Side-chain swaps in a minibinder against ribonuclease VapC

The target is the bacterial ribonuclease VapC: MPAMIVLDSHIWFWWINLEHQRLPSALLAEIESAPRVGVSPVSCFELALASRRGRLTLPLPVREWLALAPTGSGVELLPFTPAIAARAVELAEIHRDPFDRIIIATALEMDGRLASVDGHFADYPELAGRLIV

The starting binder is: MSEEQMKKKNRLVGKLYRLGFKLLLILAAGKTKDEAMARRIRSMMEEIEEMKEKAEKATIEELDRLAEKAEAFFVEVKEFIARQ

Folding the sequences together gives this model.
């Protein structure tokens, strides 16, 4: 099966908004050439929360933007399954952010890679050989 | 399709999706200055849909030509956003 790349919330937002200068060039090249690119529903939650708190501005009401963004950007919206939930809890205790852990677990359950610039992700032994920075 | 063709196609199609999405948002948010701008954006969106279809069966030479056109659209979209 073709390899899946899961994007963290920041990478997805910058990538769909054409903010290529915010993305390392090698990471951008990997995402662009991948046959499948996916995101977790927790990234939708994180972006909605950031918008509500004034941390980012969306050009549409948040519900409409979220309904369009995965399909519009050519990205698969991946399920949050019981298996993913269990794996998120089982990850090494590197940090406590449950959303990051769910995103990591999603990539692992999809047998995929994870694109992120978050320095904490490199500390997860489960991501060895799977993290694109 | 060869591995090289597949990578070029994925890169092109992914860029076309994101360009089309950005153009759609500009129209939906009502951020065009006049009807000429709105007409240009709709024309670009139509061409983008045609390019996505062509990319599915394109040779490497055709993918290279489509990629050049997509890059020109990318520059145009970035300039529009910057003049905001």
């Amino acid at each position: 099966m073709p390899a899946m790349i899961v994007l963290d919330s920041h990478i997805w937002f910058w990538w769909i908004n054409l903010e290529h200068q915010r993305l390392p060039s090698a990471l951008l090249a990997e995402i662009e050439s991948a046959p499948r690119v996916g995101v977790s529903p927790v990234s939708c939650f994180e972006l909605a929360l950031a918008s509500r708190r004034g941390r980012l501005t969306l050009p549409l009401p948040v519900r409409e933007w979220l309904a369009l963004a995965p399909t519009g950007s050519g990205v698969e919206l991946l399920p949050f399954t019981p298996a993913i939930a269990a794996r998120a809890v089982e990850l090494a205790e590197i940090h406590r952010d449950p959303f990051d852990r769910i995103i990591i677990a999603t990539a692992l359950e999809m047998d995929g890679r994870l694109a992120s610039v978050d320095g904490h992700f490199a500390d997860y032994p489960e991501l060895a050989g799977r993290l694109i920075v | 399709m060869s591995e090289e063709q597949m990578k070029k196609k994925n890169r092109l199609v992914g860029k076309l999706y994101r360009l089309g999405f950005k153009l759609l948002l500009i129209l939906a948010a009502g951020k065009t200055k006049d009807e000429a701008m709105a007409r240009r954006i709709r024309s670009m969106m139509e061409e983008i849909e045609e390019m996505k279809e062509k990319a599915e069966k394109a040779t490497i030479e055709e993918l290279d030509r489509l990629a050049e056109k997509a890059e020109a659209f990318f520059v145009e979209v970035k300039e529009f956003i910057a003049r905001q």

All structures and binding effects here are computed rather than measured, so any of them may be mistaken.

1. Q: What does K15H+F21N do to the starting binder? A: It is predicted to destabilize the complex, so the start remains the parent. Binder Lys15 has no steady contact, whereas Phe21 lies against target Ile16, Leu68, Ala69 and Gly72. The mutant cannot be placed reliably. A small polar asparagine probably suits that greasy patch poorly, though the two swaps are not separated.

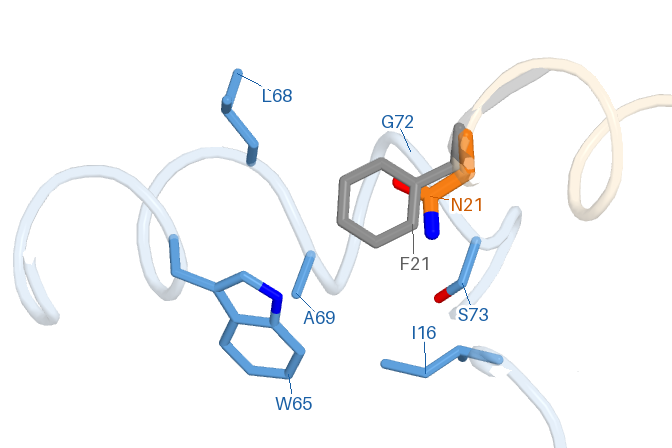
F21N laid onto the parent's pose, with the old side chain gray, the new one orange, and target residues including Ile16, Leu68 and Ala69 blue. Dashes in these pictures mark polar contacts in a single prediction; the discussion ignores those that don't recur across predictions.

2. Q: How does N10S+R18H fare? A: The pair is predicted to destabilize the complex greatly. In the parent, Asn10 hydrogen-bonds to the backbone of target Ser33, while Arg18 bonds to target His20 and the Trp15 backbone and forms a salt bridge with Glu32. The mutant has no dependable pose, perhaps because shorter side chains cannot span those distances.

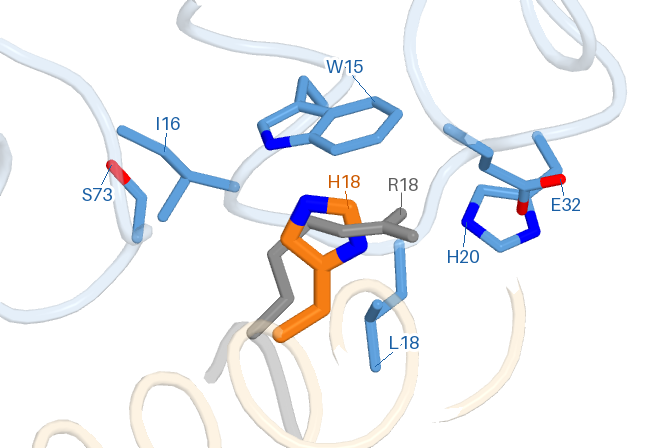
R18H near target Trp15, His20 and Glu32.

3. Q: What about K22N alone? A: This swap is predicted to stabilize the complex greatly, and the mutant becomes the parent. Binder Lys22 hydrogen-bonds to target Asn17; Asn22 bonds instead to the backbone of target Ile16, still touching Leu18. Binder Ala28 also gains contact with target Leu60, suggesting that the shorter side chain lets the first helix settle closer.

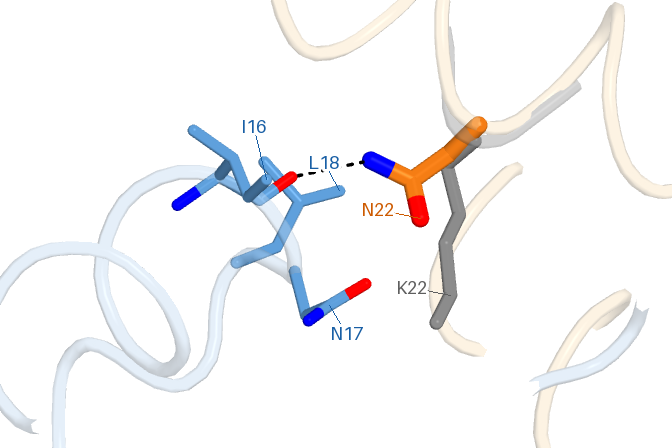
K22N beside target Ile16, Asn17 and Leu18.

4. Q: What follows from R11L? A: Strong destabilization is predicted. Binder Leu11 still touches target Glu32, but the hydrogen bond between their backbones disappears. A hydrophobic side chain may sit badly beside this acidic residue and shift the main chain.

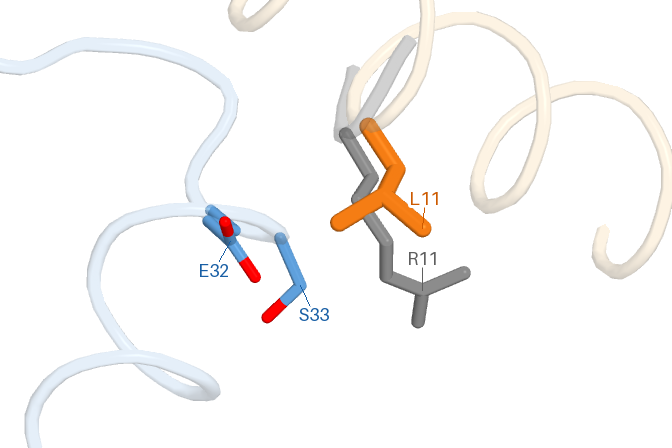
R11L next to target Glu32 and Ser33.

5. Q: And R11P+L19E? A: Together they are predicted to destabilize the complex severely, leaving no trustworthy pose. Proline lacks a backbone amide hydrogen and could distort the binder helix where Arg11 bonds to target Glu32. The second swap puts a charge where binder Leu19 grazes target Leu18, and may share the blame.

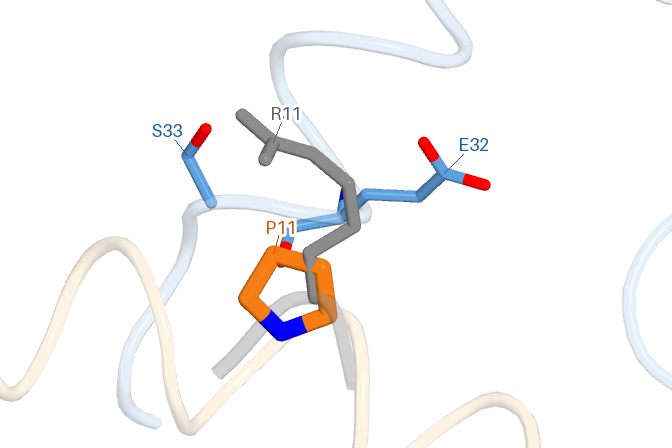
R11P with target Glu32 and Ser33.

6. Q: What happens with R18W? A: The swap is predicted to destabilize the complex sharply. Binder Arg18 rests on target Trp15 and Ile16 and hydrogen-bonds to His20 and the Trp15 backbone. With tryptophan, no clear binding arrangement emerges; a rigid ring presumably cannot copy arginine's flexible reach and polar tip.

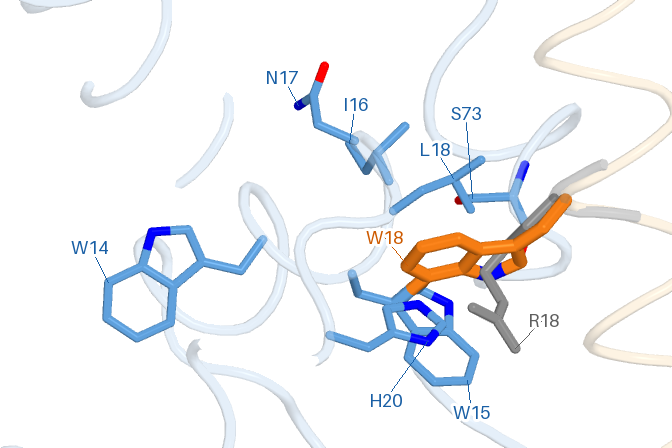
R18W among target Trp15, Ile16, Leu18 and His20.

7. Q: Where does R11K+A38I lead? A: It is predicted to stabilize the complex, and both swaps are carried forward. Binder Lys11 keeps arginine's contact and backbone hydrogen bond with target Glu32. Position 38, on the binder's second helix, has no steady target contact before or after. The contacts do not explain this gain.

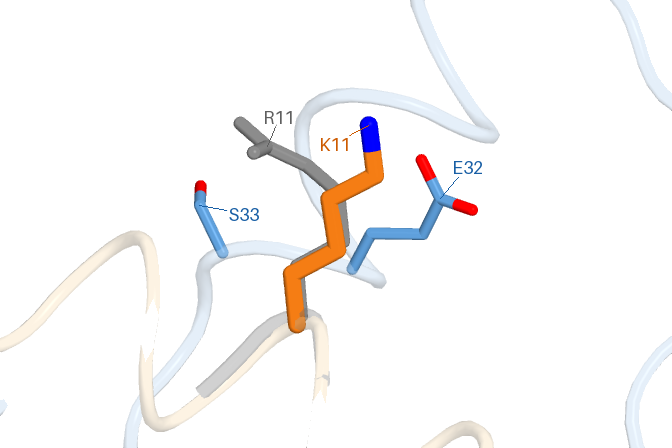
R11K alongside target Glu32 and Ser33.

8. Q: How does K7H+F74Y compare with that parent? A: The prediction is a less stable complex. Binder Tyr74 keeps the ring's contacts with target Leu18 and His20 and adds a hydrogen bond to the Leu18 backbone. However, binder His7 only brushes target Ser33, and binder Asn10 no longer packs against it. Those losses may outweigh the new bond.

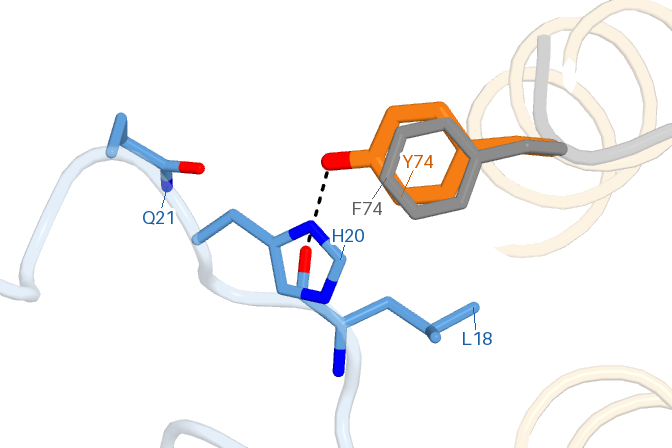
F74Y by target Leu18, His20 and Gln21.

9. Q: What should we expect of K7Q+N10W? A: This mutant is predicted to destabilize the complex. Binder Trp10 still meets target Ala34 and Pro35 but loses asparagine's bond and packing with Ser33, which binder Gln7 hardly reaches. Binder Phe21 also loses target Ser73. Either swap could be responsible.

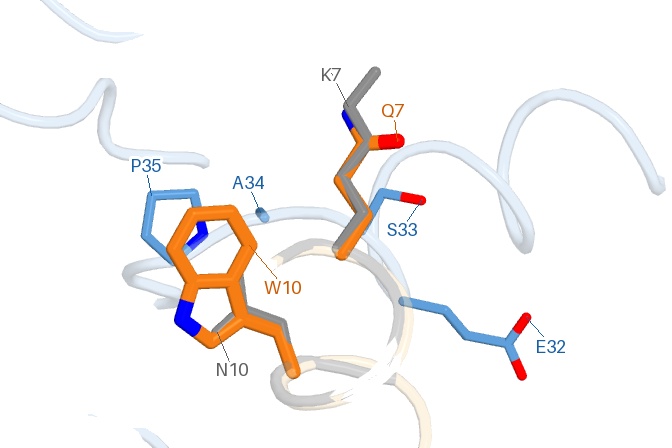
K7Q+N10W near target Glu32, Ser33, Ala34 and Pro35.

10. Q: What is the effect of R18K+I81M? A: The complex is predicted to be far less stable. Binder Lys18 keeps the hydrogen bonds to target Trp15 and His20, and both it and binder Met81 now lean on target Leu18. Yet binder positions 18 and 21 lose target Ser73. Arginine's broad tip may matter, but these modest changes explain the large drop poorly, and Met81 may contribute.

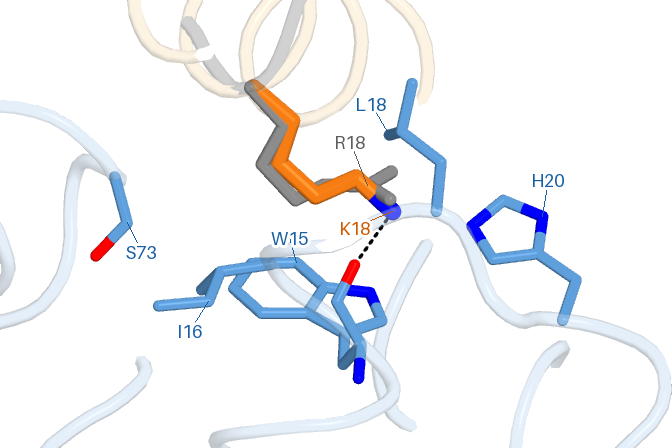
R18K amid target Trp15, Leu18, His20 and Ser73.

11. Q: What do the two histidines of N10H+Y17H do? A: They are predicted to destabilize the complex. Binder His10 keeps its packing but loses the bond to target Ser33, while binder His17 touches target Ser73 and Gly74 as tyrosine does. The lost bond need not be the cause, since the smaller ring at 17 may also cover the target less well.

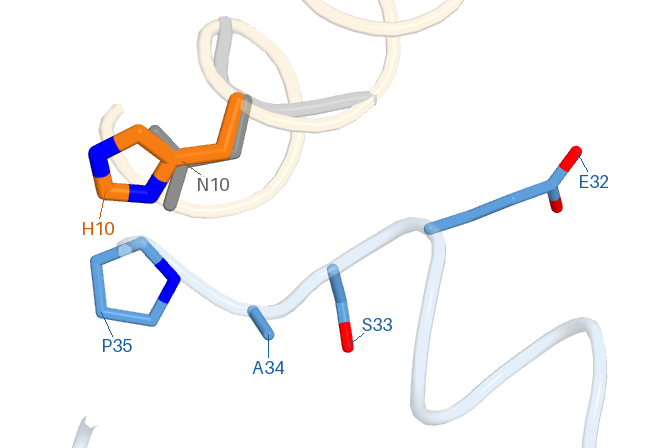
N10H beside target Ser33, Ala34 and Pro35.

12. Q: Suppose the swaps are Y17T+R18H? A: A large destabilization is predicted. Binder Thr17 gives up target Ser73 and Gly74 and merely skims Thr71 and Gly72. Binder His18 bonds to the backbones of target Trp15 and Ile16 but misses His20. Binder Lys7 and Asn10 both let go of target Ser33, suggesting that the helix shifts.

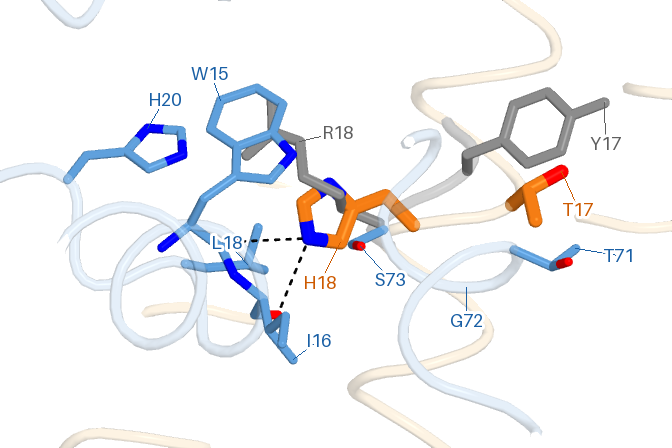
Y17T+R18H with target Trp15, Ile16, His20, Gly72 and Ser73.

13. Q: How does K15L+L25V turn out? A: It is predicted to stabilize the complex and becomes the parent. Binder Leu15 lightly touches target Leu18, where lysine has no steady contact, and binder Arg18 now packs there too. Binder Val25 keeps target Pro59 and Leu60 but loses Trp65. Better hydrophobic cover around target Leu18 is plausible, though neither swap is tested alone.

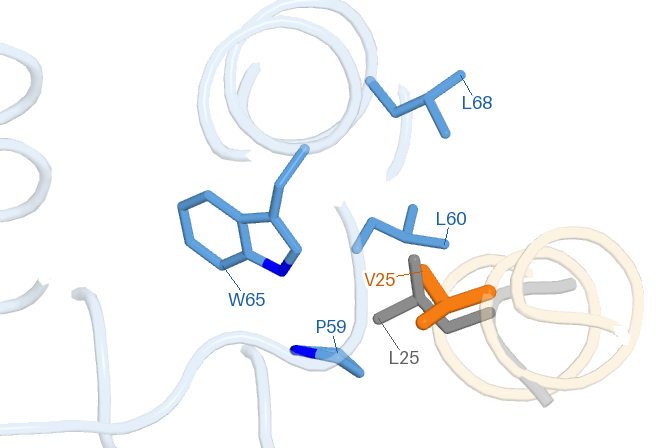
L25V near target Pro59, Leu60 and Trp65.

14. Q: What does N10L do by itself? A: Predicted stability is about the same, so the parent stays. Binder Leu10 loses the hydrogen bond to target Ser33, still touches that residue, and trades Ala34 for Pro35. The bond appears dispensable, or nonpolar contact makes up for it.

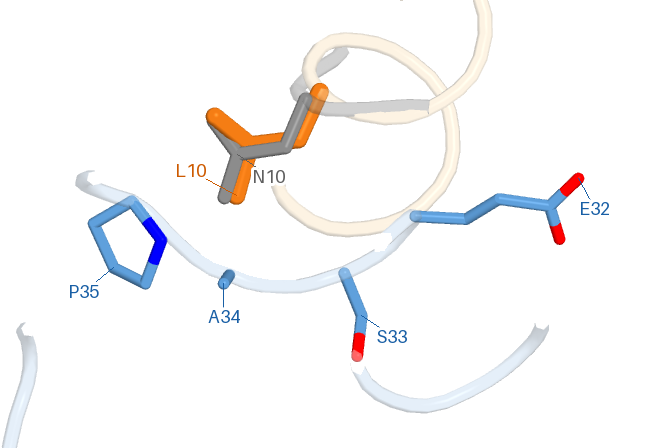
N10L next to target Ser33, Ala34 and Pro35.

15. Q: What comes of K11H+I81V? A: The pair is predicted to leave stability essentially unchanged and is not kept. Binder His11 preserves the backbone bond to target Glu32 and replaces lysine's salt bridge with a hydrogen bond. Binder Val81 loses only a faint touch on target Leu18.

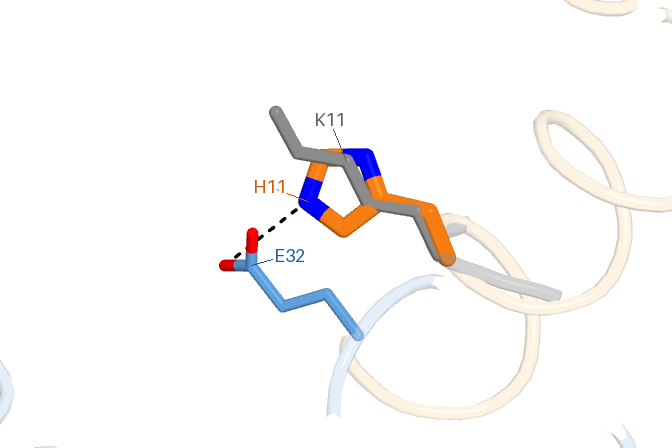
K11H with target Glu32.

16. Q: And what of N10I? A: It is predicted neither to stabilize nor to destabilize the complex appreciably, and the parent stands. Like leucine, binder Ile10 meets target Ser33 and Pro35 without the hydrogen bond. Binder Lys7 loses target Ser33 and binder Arg18 loses target Leu18, at no evident net cost.

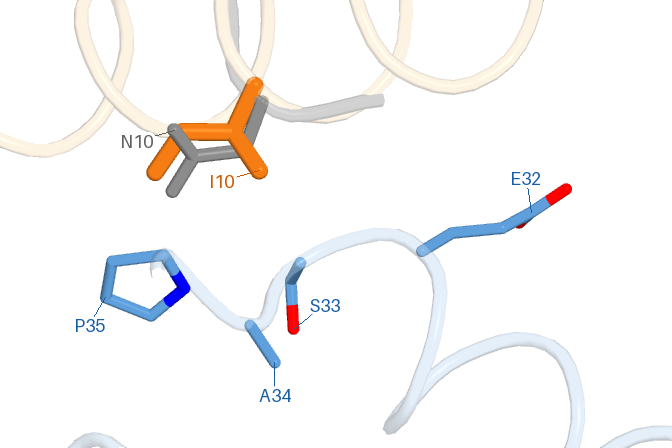
N10I by target Ser33, Ala34 and Pro35.

17. Q: How does Y17K+A28K behave? A: Predicted stability holds roughly level, so neither swap is adopted. Binder Lys17 loses tyrosine's packing and only grazes target Gly72 and Gly74. Binder Lys28 keeps target Leu60, adds Leu68 and forms a salt bridge with Glu64. A gain at one site may offset a loss at the other.

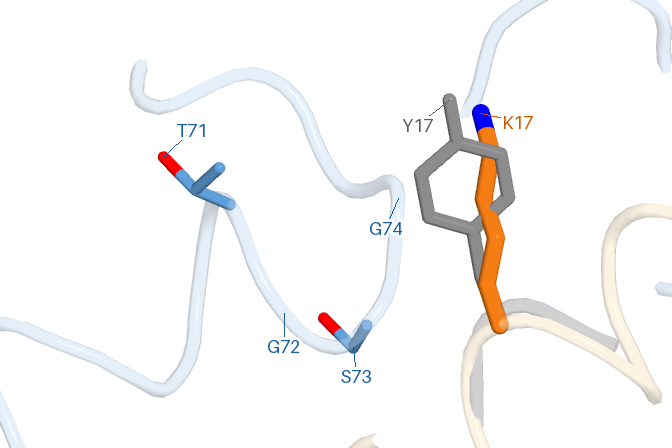
Y17K near target Gly72, Ser73 and Gly74.

The best design overall is mutant 13, which carries R11K+K15L+K22N+L25V+A38I and is predicted to form a far more stable complex than the start: MSEEQMKKKNKLVGLLYRLGFNLLVILAAGKTKDEAMIRRIRSMMEEIEEMKEKAEKATIEELDRLAEKAEAFFVEVKEFIARQ

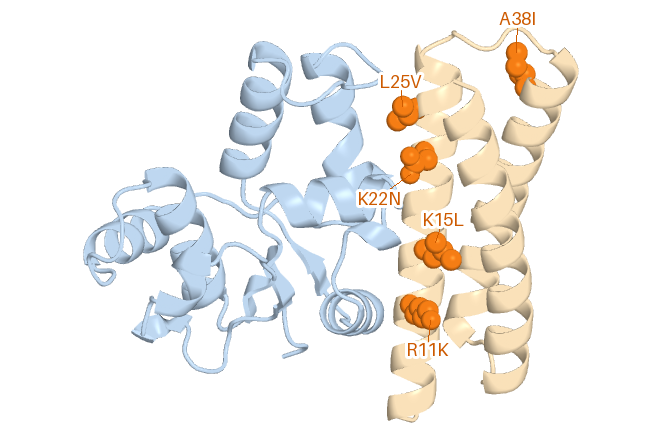
The final complex, with the target pale blue, the binder pale orange and the side chains that differ from the start as orange spheres.

What, then, does VapC want from a binder? The predictions favor a helix with arginine at position 18, reaching target His20 and the Trp15 backbone. Every mutant that replaces it fares far worse, although only tryptophan is tested alone. They also favor asparagine at binder position 22, bonded to the backbone of target Ile16, the one gain traceable to a single swap. Hydrophobic side chains fill out the modelled interface: binder Phe21 on the target patch around Ile16 and Leu68, binder Val25 on target Pro59 and Leu60, and binder Tyr17 over target Ser73 and Gly74. From the binder's third helix, Phe74 and Lys78 meet target Leu18.

At binder position 11, the predictions favor a polar residue such as lysine or histidine that preserves the backbone bond to target Glu32, while binder position 10 accepts asparagine, leucine or isoleucine. They argue against leucine at 11 and a bulky ring at 18. On the weaker evidence of paired swaps, they also discourage proline within the binding helix, a small polar residue at 21, and replacing binder Lys7.